Reading a nanobody's interface with an IPT/TIG domain protein

The starting design is a 114-residue nanobody that meets its target, an IPT/TIG domain-containing protein from Bacteroidota, with both its CDR loops and its framework. All structures, and all gains and losses in binding, are computed estimates rather than measurements.

Target: MKKTLLLALAGIVFSCSKNDTPAPNPDPGVPGNPVTLRISSVSPEIGDPSATITITGTGFNLNAAANEVKAGNYTAAVKTASATTLVVTLPADMEGGLYDIIVKANNKVATSEDAFLCMRW

Starting design: QVQLVESGGGLVQAGGSLRLSCAASGSISSAEYMGWYRQAPGKQRELVAAILGDDRISYADSVKGRFTLSRDNAKNTVYLQMNSLKPEDTAVYYCNVKHGRHYWGQGTQVTVSS

Backbone model:
């Protein structure tokens, strides 16, 4: 299939701000029906392995299993989902570090850079 | 706006010591967390040590017992004492402060020769 991996790279350009529409490529964010996948916050921003975190944003899939959530290369378990909220549990074997949070849903990818600090005591 | 300036890096033989300093241009006493990360060529940036606002400290397993993180809020400075250095500690070391948003220094090179 065409350029699926290339769109993942484009997502990193917009992880910290709202979309702006370039002139030659109409933005799907038409008023009244936004379909843009975005992450606006992660809470808590600090925790341990196995932490439960809440991801707030737009464009998530209503079916929890249809959202893929990663912290770096670690896969998080999606417990609940709405269009604006994912509640996920991080894996117990996660190393200490500062991780991007990455959501893949509806064939789109969003990244929140440096979103979660995993502490191991 | 907080600016961070790292210092104290350099070349040292294995088994030696270095002390890194990170001077902040504003108060760090209310920071959510602060610490040190490192990145070797071709590798991902990794946590070395971090201290939370409640003074809990986490170290990477590879540095526990050799590195000590401390802070001096009066001087707005975070320190990393690195003892018993190994060639695998060679990296650019970055200071990070989270105070609302992330602030990063430019990095200081640490090179440990065998």

Residues are numbered sequentially along each chain, not by an antibody scheme. In the binder's CDR1, Tyr33 rests against target Ile46 and Leu117, while Glu32 lies near the like-charged target Glu45. In CDR2, Ala50, Leu52, Arg56 and Ser58 gather around target Met119 and Trp121. In CDR3, Lys98 forms a salt bridge with target Glu45, and His102 meets target Leu98 and Asp114. From the framework, Tyr37 and Trp104 touch target Leu98, Leu47 covers target Gly96 and Gly97, and Arg45 pairs with target Asp114.

1. Problem: How do Ser58 to Asp and His99 to Leu together change the binder's affinity for the target? Solution: They are predicted to raise it. Like serine, Asp58 touches target Met119 and hydrogen-bonds to the backbone of target Arg120, but it also lies against that arginine, whose positive charge plausibly suits a carboxylate. Binder position 99, in CDR3, has no lasting target contact either way. Neither substitution is tested alone, so they share the credit, and both are carried forward in the best design so far.

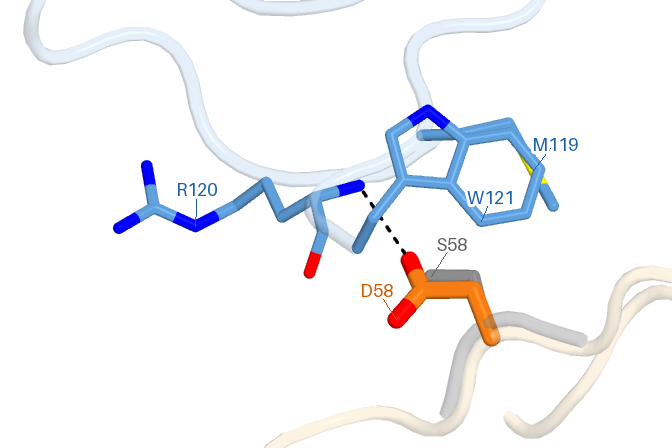
Ser58 to Asp beside target Met119, Arg120 and Trp121, with the old side chain gray, the new one orange and target residues blue. Here and below, any dashes link polar atoms that lie close in one sampled model; the text goes by what most predictions agree on, which may be fewer bonds.

2. Problem: Is binder Glu32 to Ser positive, negative or null for affinity? Solution: Strongly negative, by prediction. Ser32 removes the like-charge pairing with target Glu45 but makes no stable contact of its own. Binder Tyr33 loses target Ile46, while binder Asp58 gains target Trp121. These changes do not clearly explain so large a drop, but relieving an apparent repulsion is no guarantee of improvement. Glu32 stays.

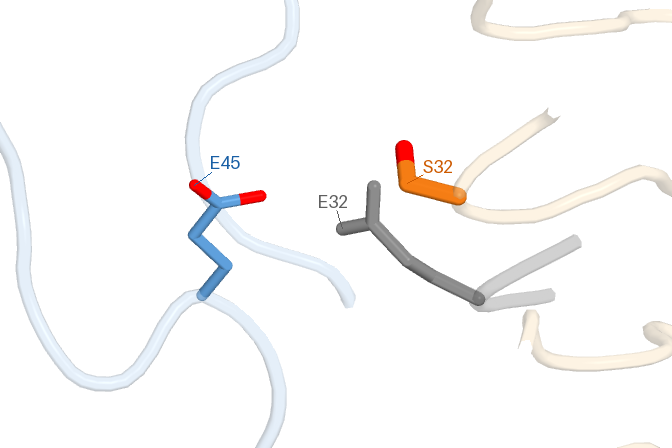
Glu32 to Ser, shown with target Glu45.

3. Problem: Do Leu52 to Trp and Asn96 to Ile in the binder weaken the interaction? Solution: Yes, the predicted weakening is large, and the mutant cannot be placed reliably on the target. Leu52 fits among target Ile46, Met119 and Trp121, a hydrophobic cluster that an indole may crowd. Asn96, in CDR3, only grazes target Leu98. Either substitution could be responsible, and neither is kept.

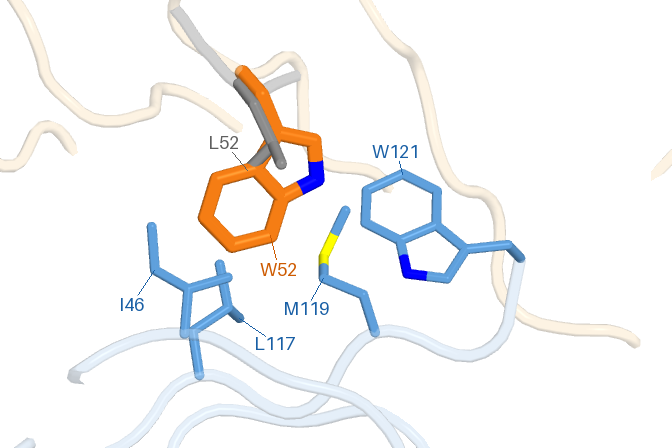
Leu52 to Trp near target Ile46, Leu117, Met119 and Trp121, with the mutant laid onto the earlier design's pose.

4. Problem: Relative to the best design so far, would binder Asp58 to Tyr raise or lower binding? Solution: It is expected to lower it sharply. The ring reaches target Trp121 as well as Met119 and Arg120, but the hydrogen bond to the Arg120 backbone disappears. Binder Leu47 also loses target Gly96, and binder Ala50 loses target Met119. Serine and aspartate both make that bond, which suggests that a short polar group serves better here than extra surface. Asp58 stays.

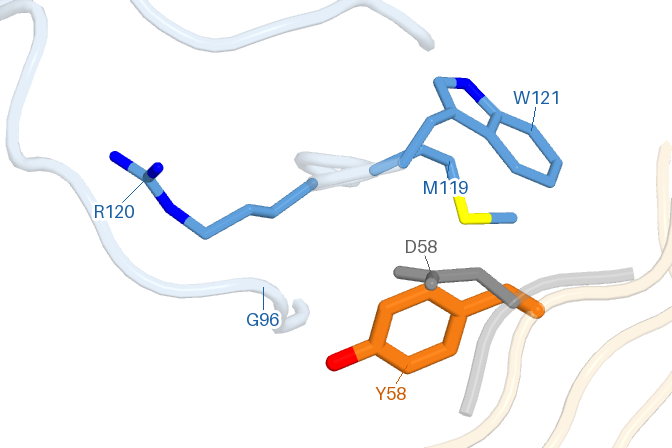
Asp58 to Tyr, shown with target Gly96, Met119, Arg120 and Trp121.

5. Problem: Are Ile57 to Trp and Asp58 to Val in the binder likely to hurt the interaction? Solution: Yes, they are predicted to hurt it badly, leaving no dependable binding pose. Ile57, in CDR2, just brushes target Met119 and Trp121, and tryptophan adds considerable bulk there. Valine has no polar side-chain atom to offer the backbone of target Arg120. The two effects cannot be separated, and both substitutions are dropped.

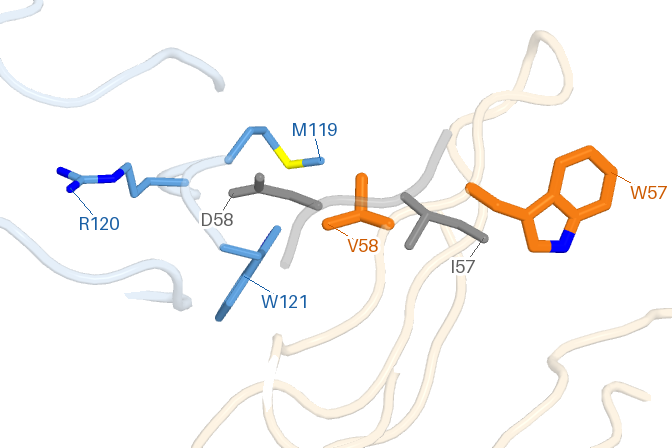
Asp58 to Val and Ile57 to Trp, shown with target Met119, Arg120 and Trp121.

6. Problem: How does binder His102 to Glu change affinity for the target? Solution: It is predicted to lower it greatly, and the mutant's placement becomes uncertain. His102 touches target Leu98 and Asp114 and hydrogen-bonds to the Asp114 backbone. Glutamate would bring a negative charge beside that aspartate, and its carboxylate normally cannot donate a hydrogen bond. Either could account for the loss. His102 is retained.

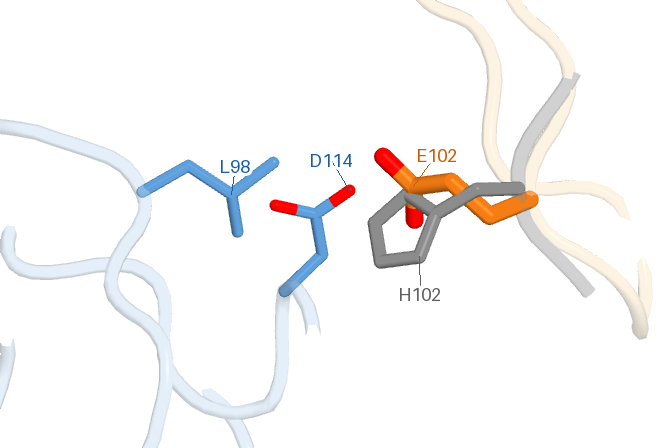
His102 to Glu near target Leu98 and Asp114, with the mutant laid onto the earlier design's pose.

7. Problem: Is the binder pair Leu52 to Tyr and Asp58 to Gly positive, negative or null for affinity? Solution: The prediction is strongly negative, with no trustworthy arrangement of the complex. Tyrosine puts a rigid ring where leucine fits among target Ile46, Met119 and Trp121, while glycine removes the side chain that meets target Arg120. Disturbing both CDR2 sites at once leaves the cause unresolved, and the mutant is set aside.

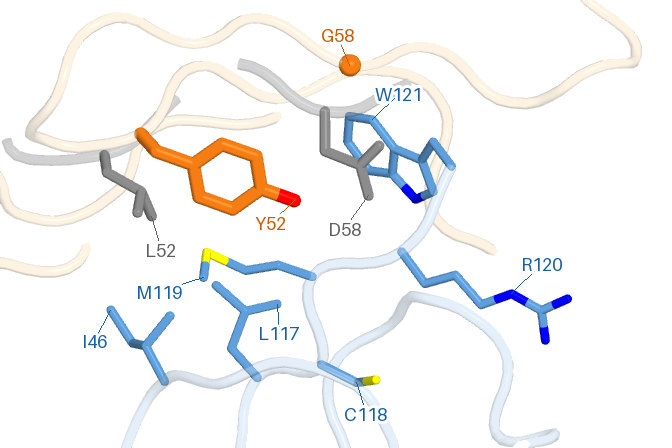
Leu52 to Tyr and Asp58 to Gly, shown with target Ile46, Met119, Arg120 and Trp121 among their neighbors.

8. Problem: Do Leu52 to Val and Asp58 to Glu in the binder weaken the interaction? Solution: Yes, the modelled interaction is much weaker, and no convincing pose emerges. Both substitutions preserve chemical character but alter reach. Valine may be too short to span target Ile46, Met119 and Trp121, and glutamate may overshoot the backbone of target Arg120. Their separate costs are unknown, and neither is carried forward.

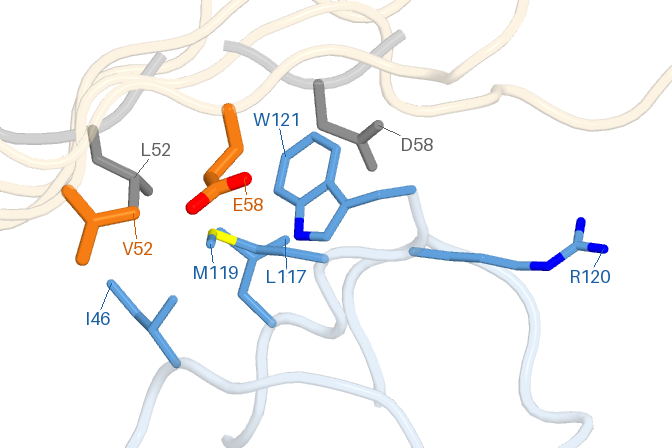
Leu52 to Val and Asp58 to Glu, shown with target Ile46, Leu117, Met119, Arg120 and Trp121.

9. Problem: Compared with the best design so far, would binder Arg56 to His raise or lower binding? Solution: It is expected to lower it considerably. Histidine still touches target Trp121, yet binder Tyr33 loses target Ile46, binder Leu47 loses target Gly97, and the salt bridge from binder Arg45 to target Asp114 breaks. Arginine's long, cationic side chain suits an aromatic face and may help seat the whole nanobody. Arg56 stays.

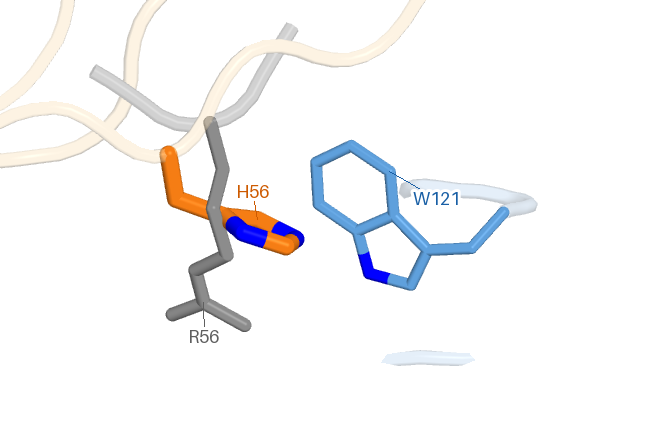
Arg56 to His beside target Trp121.

10. Problem: Is binder Tyr33 to Arg likely to hurt the interaction? Solution: Yes, the predicted damage is severe, and the mutant finds no reliable position on the target. Tyrosine lays its ring against target Ile46 and Leu117. These nonpolar side chains probably offer too little to compensate a charged group drawn away from water. Tyr33 is kept.

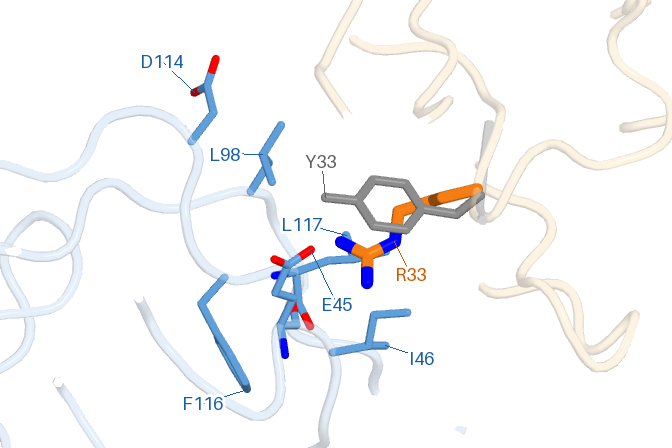
Tyr33 to Arg amid target residues including Glu45, Ile46, Leu98 and Leu117, with the mutant laid onto the earlier design's pose.

11. Problem: How do Ile57 to Trp and Lys98 to His change the binder's affinity? Solution: They are predicted to reduce it steeply, and the binding geometry is left in doubt. Histidine, shorter and mostly neutral, is unlikely to sustain the salt bridge between binder Lys98 and target Glu45. However, Trp57, replacing a residue that skims target Met119 and Trp121, also appears in unsuccessful mutant 5 and could contribute to both losses. Neither substitution is adopted.

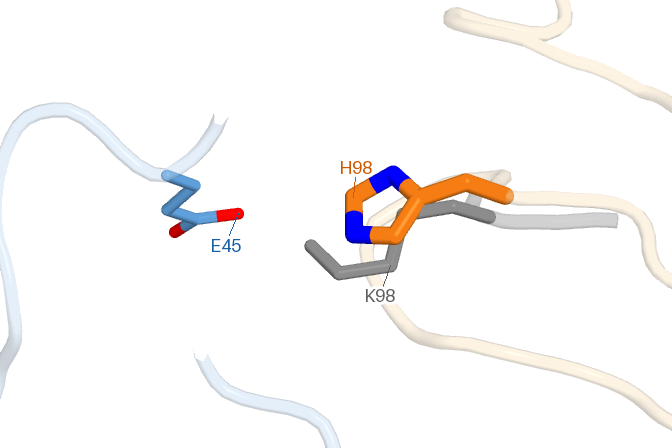
Lys98 to His, shown with target Glu45.

12. Problem: Is binder Tyr33 to Trp positive, negative or null for affinity? Solution: Negative, as computed, though less so than arginine. Tryptophan keeps the contacts with target Ile46 and Leu117 and extends to target Glu45. An aromatic ring seems to preserve the seating, but the larger one may fit less comfortably; the contacts alone do not explain the decline. Tyr33 stays.

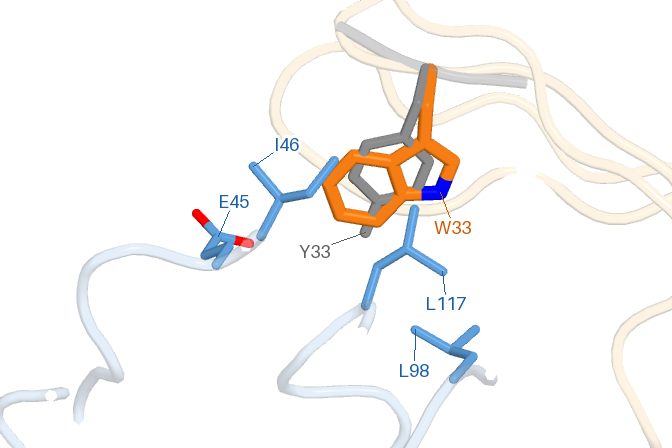
Tyr33 to Trp near target Glu45, Ile46, Leu98 and Leu117, with the old binder laid onto the new pose.

13. Problem: Does binder Tyr33 to Lys weaken the interaction? Solution: Yes, it is predicted to weaken it greatly, with no credible bound arrangement. Like arginine, lysine replaces the ring against target Ile46 and Leu117 with a flexible, charged chain. Together with the milder cost of tryptophan, this suggests a site that prefers an aromatic of tyrosine's size. The substitution is discarded.

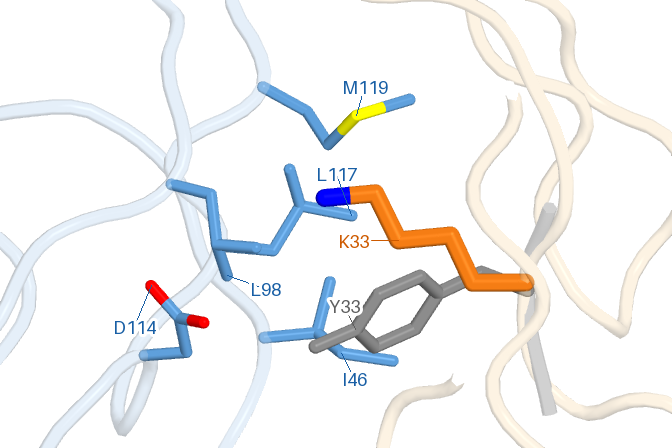
Tyr33 to Lys amid target residues including Ile46, Leu98 and Leu117, with the mutant laid onto the earlier design's pose.

14. Problem: Against the best design so far, would Leu52 to Ile with Arg101 to His raise or lower binding? Solution: The pair is expected to lower it substantially. Binder Ile52 keeps target Met119 but loses Ile46 and Trp121, while binder position 101, in CDR3, has no persistent target contact before or after. The nanobody shifts: its Leu47, Ala50 and Asp58 pick up target Trp121 as its Arg56 lets go. Binder Leu47 and Ala50 also give up target Gly96 and Met119, respectively. This mutant alone cannot assign the blame, and it is not kept.

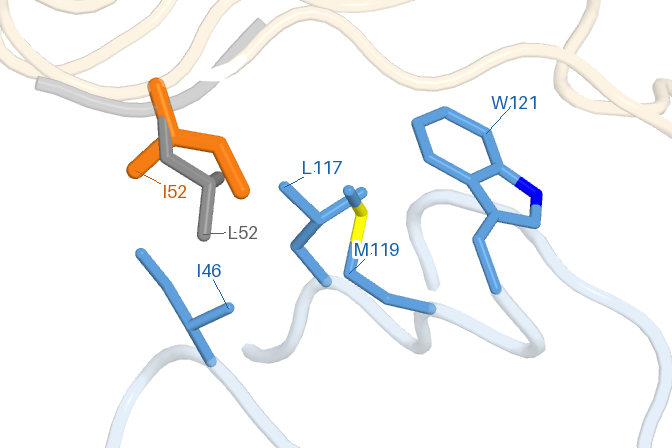
Leu52 to Ile, shown with target Ile46, Leu117, Met119 and Trp121.

15. Problem: Is binder Ser29 to Ala likely to hurt the interaction? Solution: No, it is predicted to help. Neither residue at this CDR1 position holds a contact with the target, but binder Tyr33 now reaches target Leu98. Removing the hydroxyl may let the loop settle differently, an indirect effect that the contacts only hint at. Ala29 joins the best design so far.

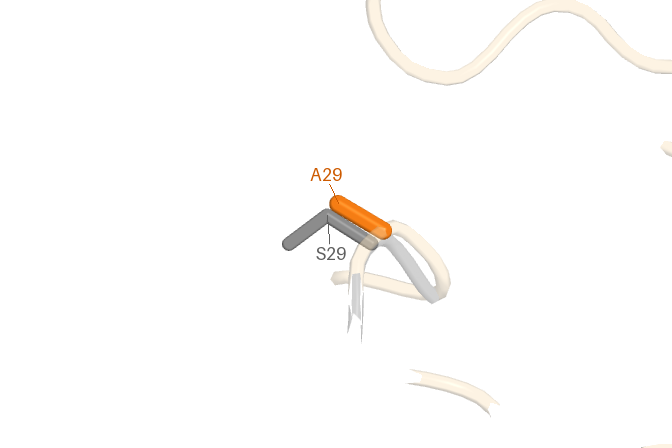
Ser29 to Ala, with no target residue close enough to be drawn.

16. Problem: How does binder Leu52 to Ile, on its own, change affinity? Solution: It is predicted to lower it sharply. Isoleucine keeps only target Ile46, losing Met119 and Trp121. Binder Leu47 trades target Gly96 and Gly97 for Met119, and binder Tyr33 loses target Leu98. Since leucine and isoleucine are isomers, shape is the likely cause: branching nearer the backbone seems to prevent one side chain from reaching all three partners. This could also explain mutant 14. Leu52 stays.

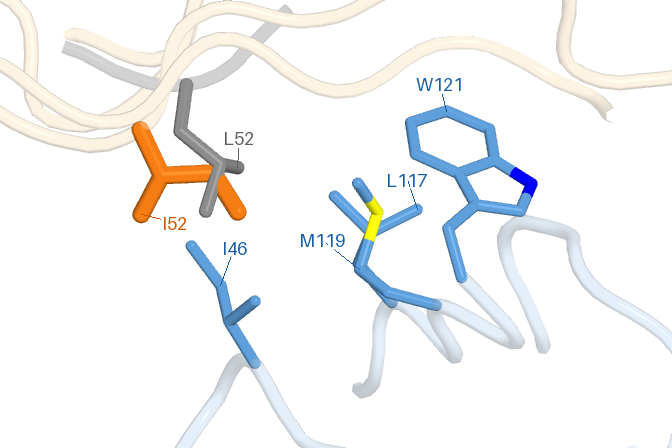
Leu52 to Ile as a single substitution, shown with target Ile46, Leu117, Met119 and Trp121.

17. Problem: Is binder His102 to Asn positive, negative or null for affinity? Solution: Positive, by prediction. Asparagine gives up target Leu98 but keeps the contact with target Asp114 and the hydrogen bond to its backbone. Binder Tyr37 gains target Gly97, and binder Trp104 gains target Asp114. A smaller, neutral amide may preserve the bond while letting the framework close in, without glutamate's charge conflict. Asn102 is carried forward.

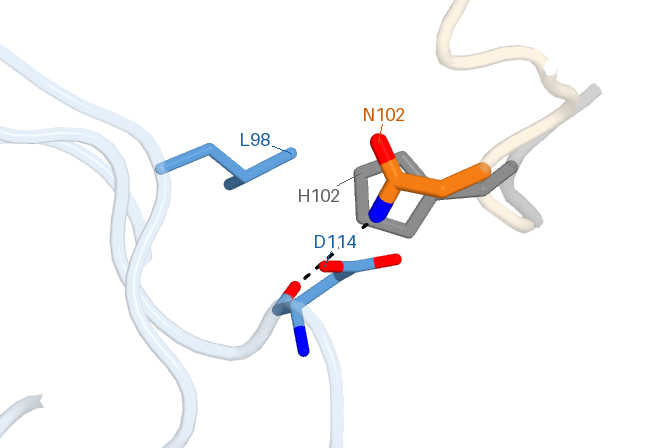
His102 to Asn beside target Leu98 and Asp114.

Mutant 17 is the best design overall. It carries Ser29 to Ala, Ser58 to Asp, His99 to Leu and His102 to Asn, and its predicted binding is far better than the starting design's, with a confidently modelled interface.

Final design: QVQLVESGGGLVQAGGSLRLSCAASGSIASAEYMGWYRQAPGKQRELVAAILGDDRIDYADSVKGRFTLSRDNAKNTVYLQMNSLKPEDTAVYYCNVKLGRNYWGQGTQVTVSS

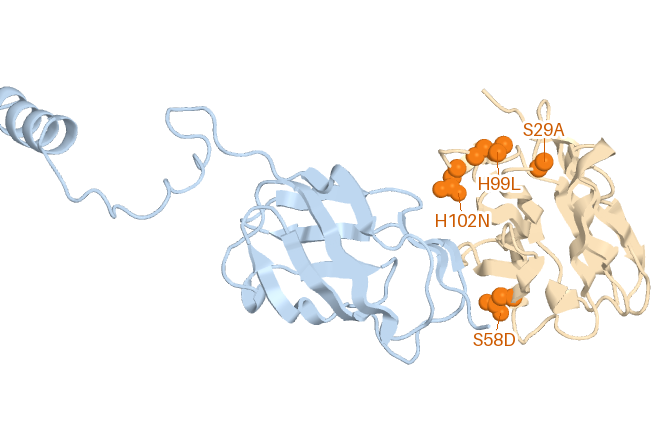
The whole final complex, with the target pale blue, the binder pale orange and the side chains that differ from the start as orange spheres.

In the final model, the binder's framework supplies hydrogen bonds from Gln44 to target Asn73, from Arg45 to the target Leu98 backbone, and from Trp104 to target Asp114. Binder Asp61 forms a salt bridge with target Arg120, despite lying near the like-charged target Glu95. None of these binder positions is varied, so their individual worth is untested.

For this target, the predictions favor closely fitted nonpolar contacts bordered by short polar side chains. The binder does best with tyrosine at 33 against target Ile46, Leu98 and Leu117, leucine at 52 among target Ile46, Met119 and Trp121, and arginine at 56 against target Trp121. Backbone hydrogen bonds are best served by aspartate at binder 58, facing target Arg120, and asparagine at binder 102, facing target Asp114. The favored design also has Ala29 and retains Glu32, along with the salt bridges from binder Arg45 to target Asp114 and from binder Lys98 to target Glu45. On the binder, the predictions argue against positive charge or a larger ring at 33, isoleucine at 52, histidine at 56, tyrosine at 58, glutamate at 102 and serine at 32. Other replacements at 52 and 58, and tryptophan at 57, fare poorly too, though they are tested only in pairs.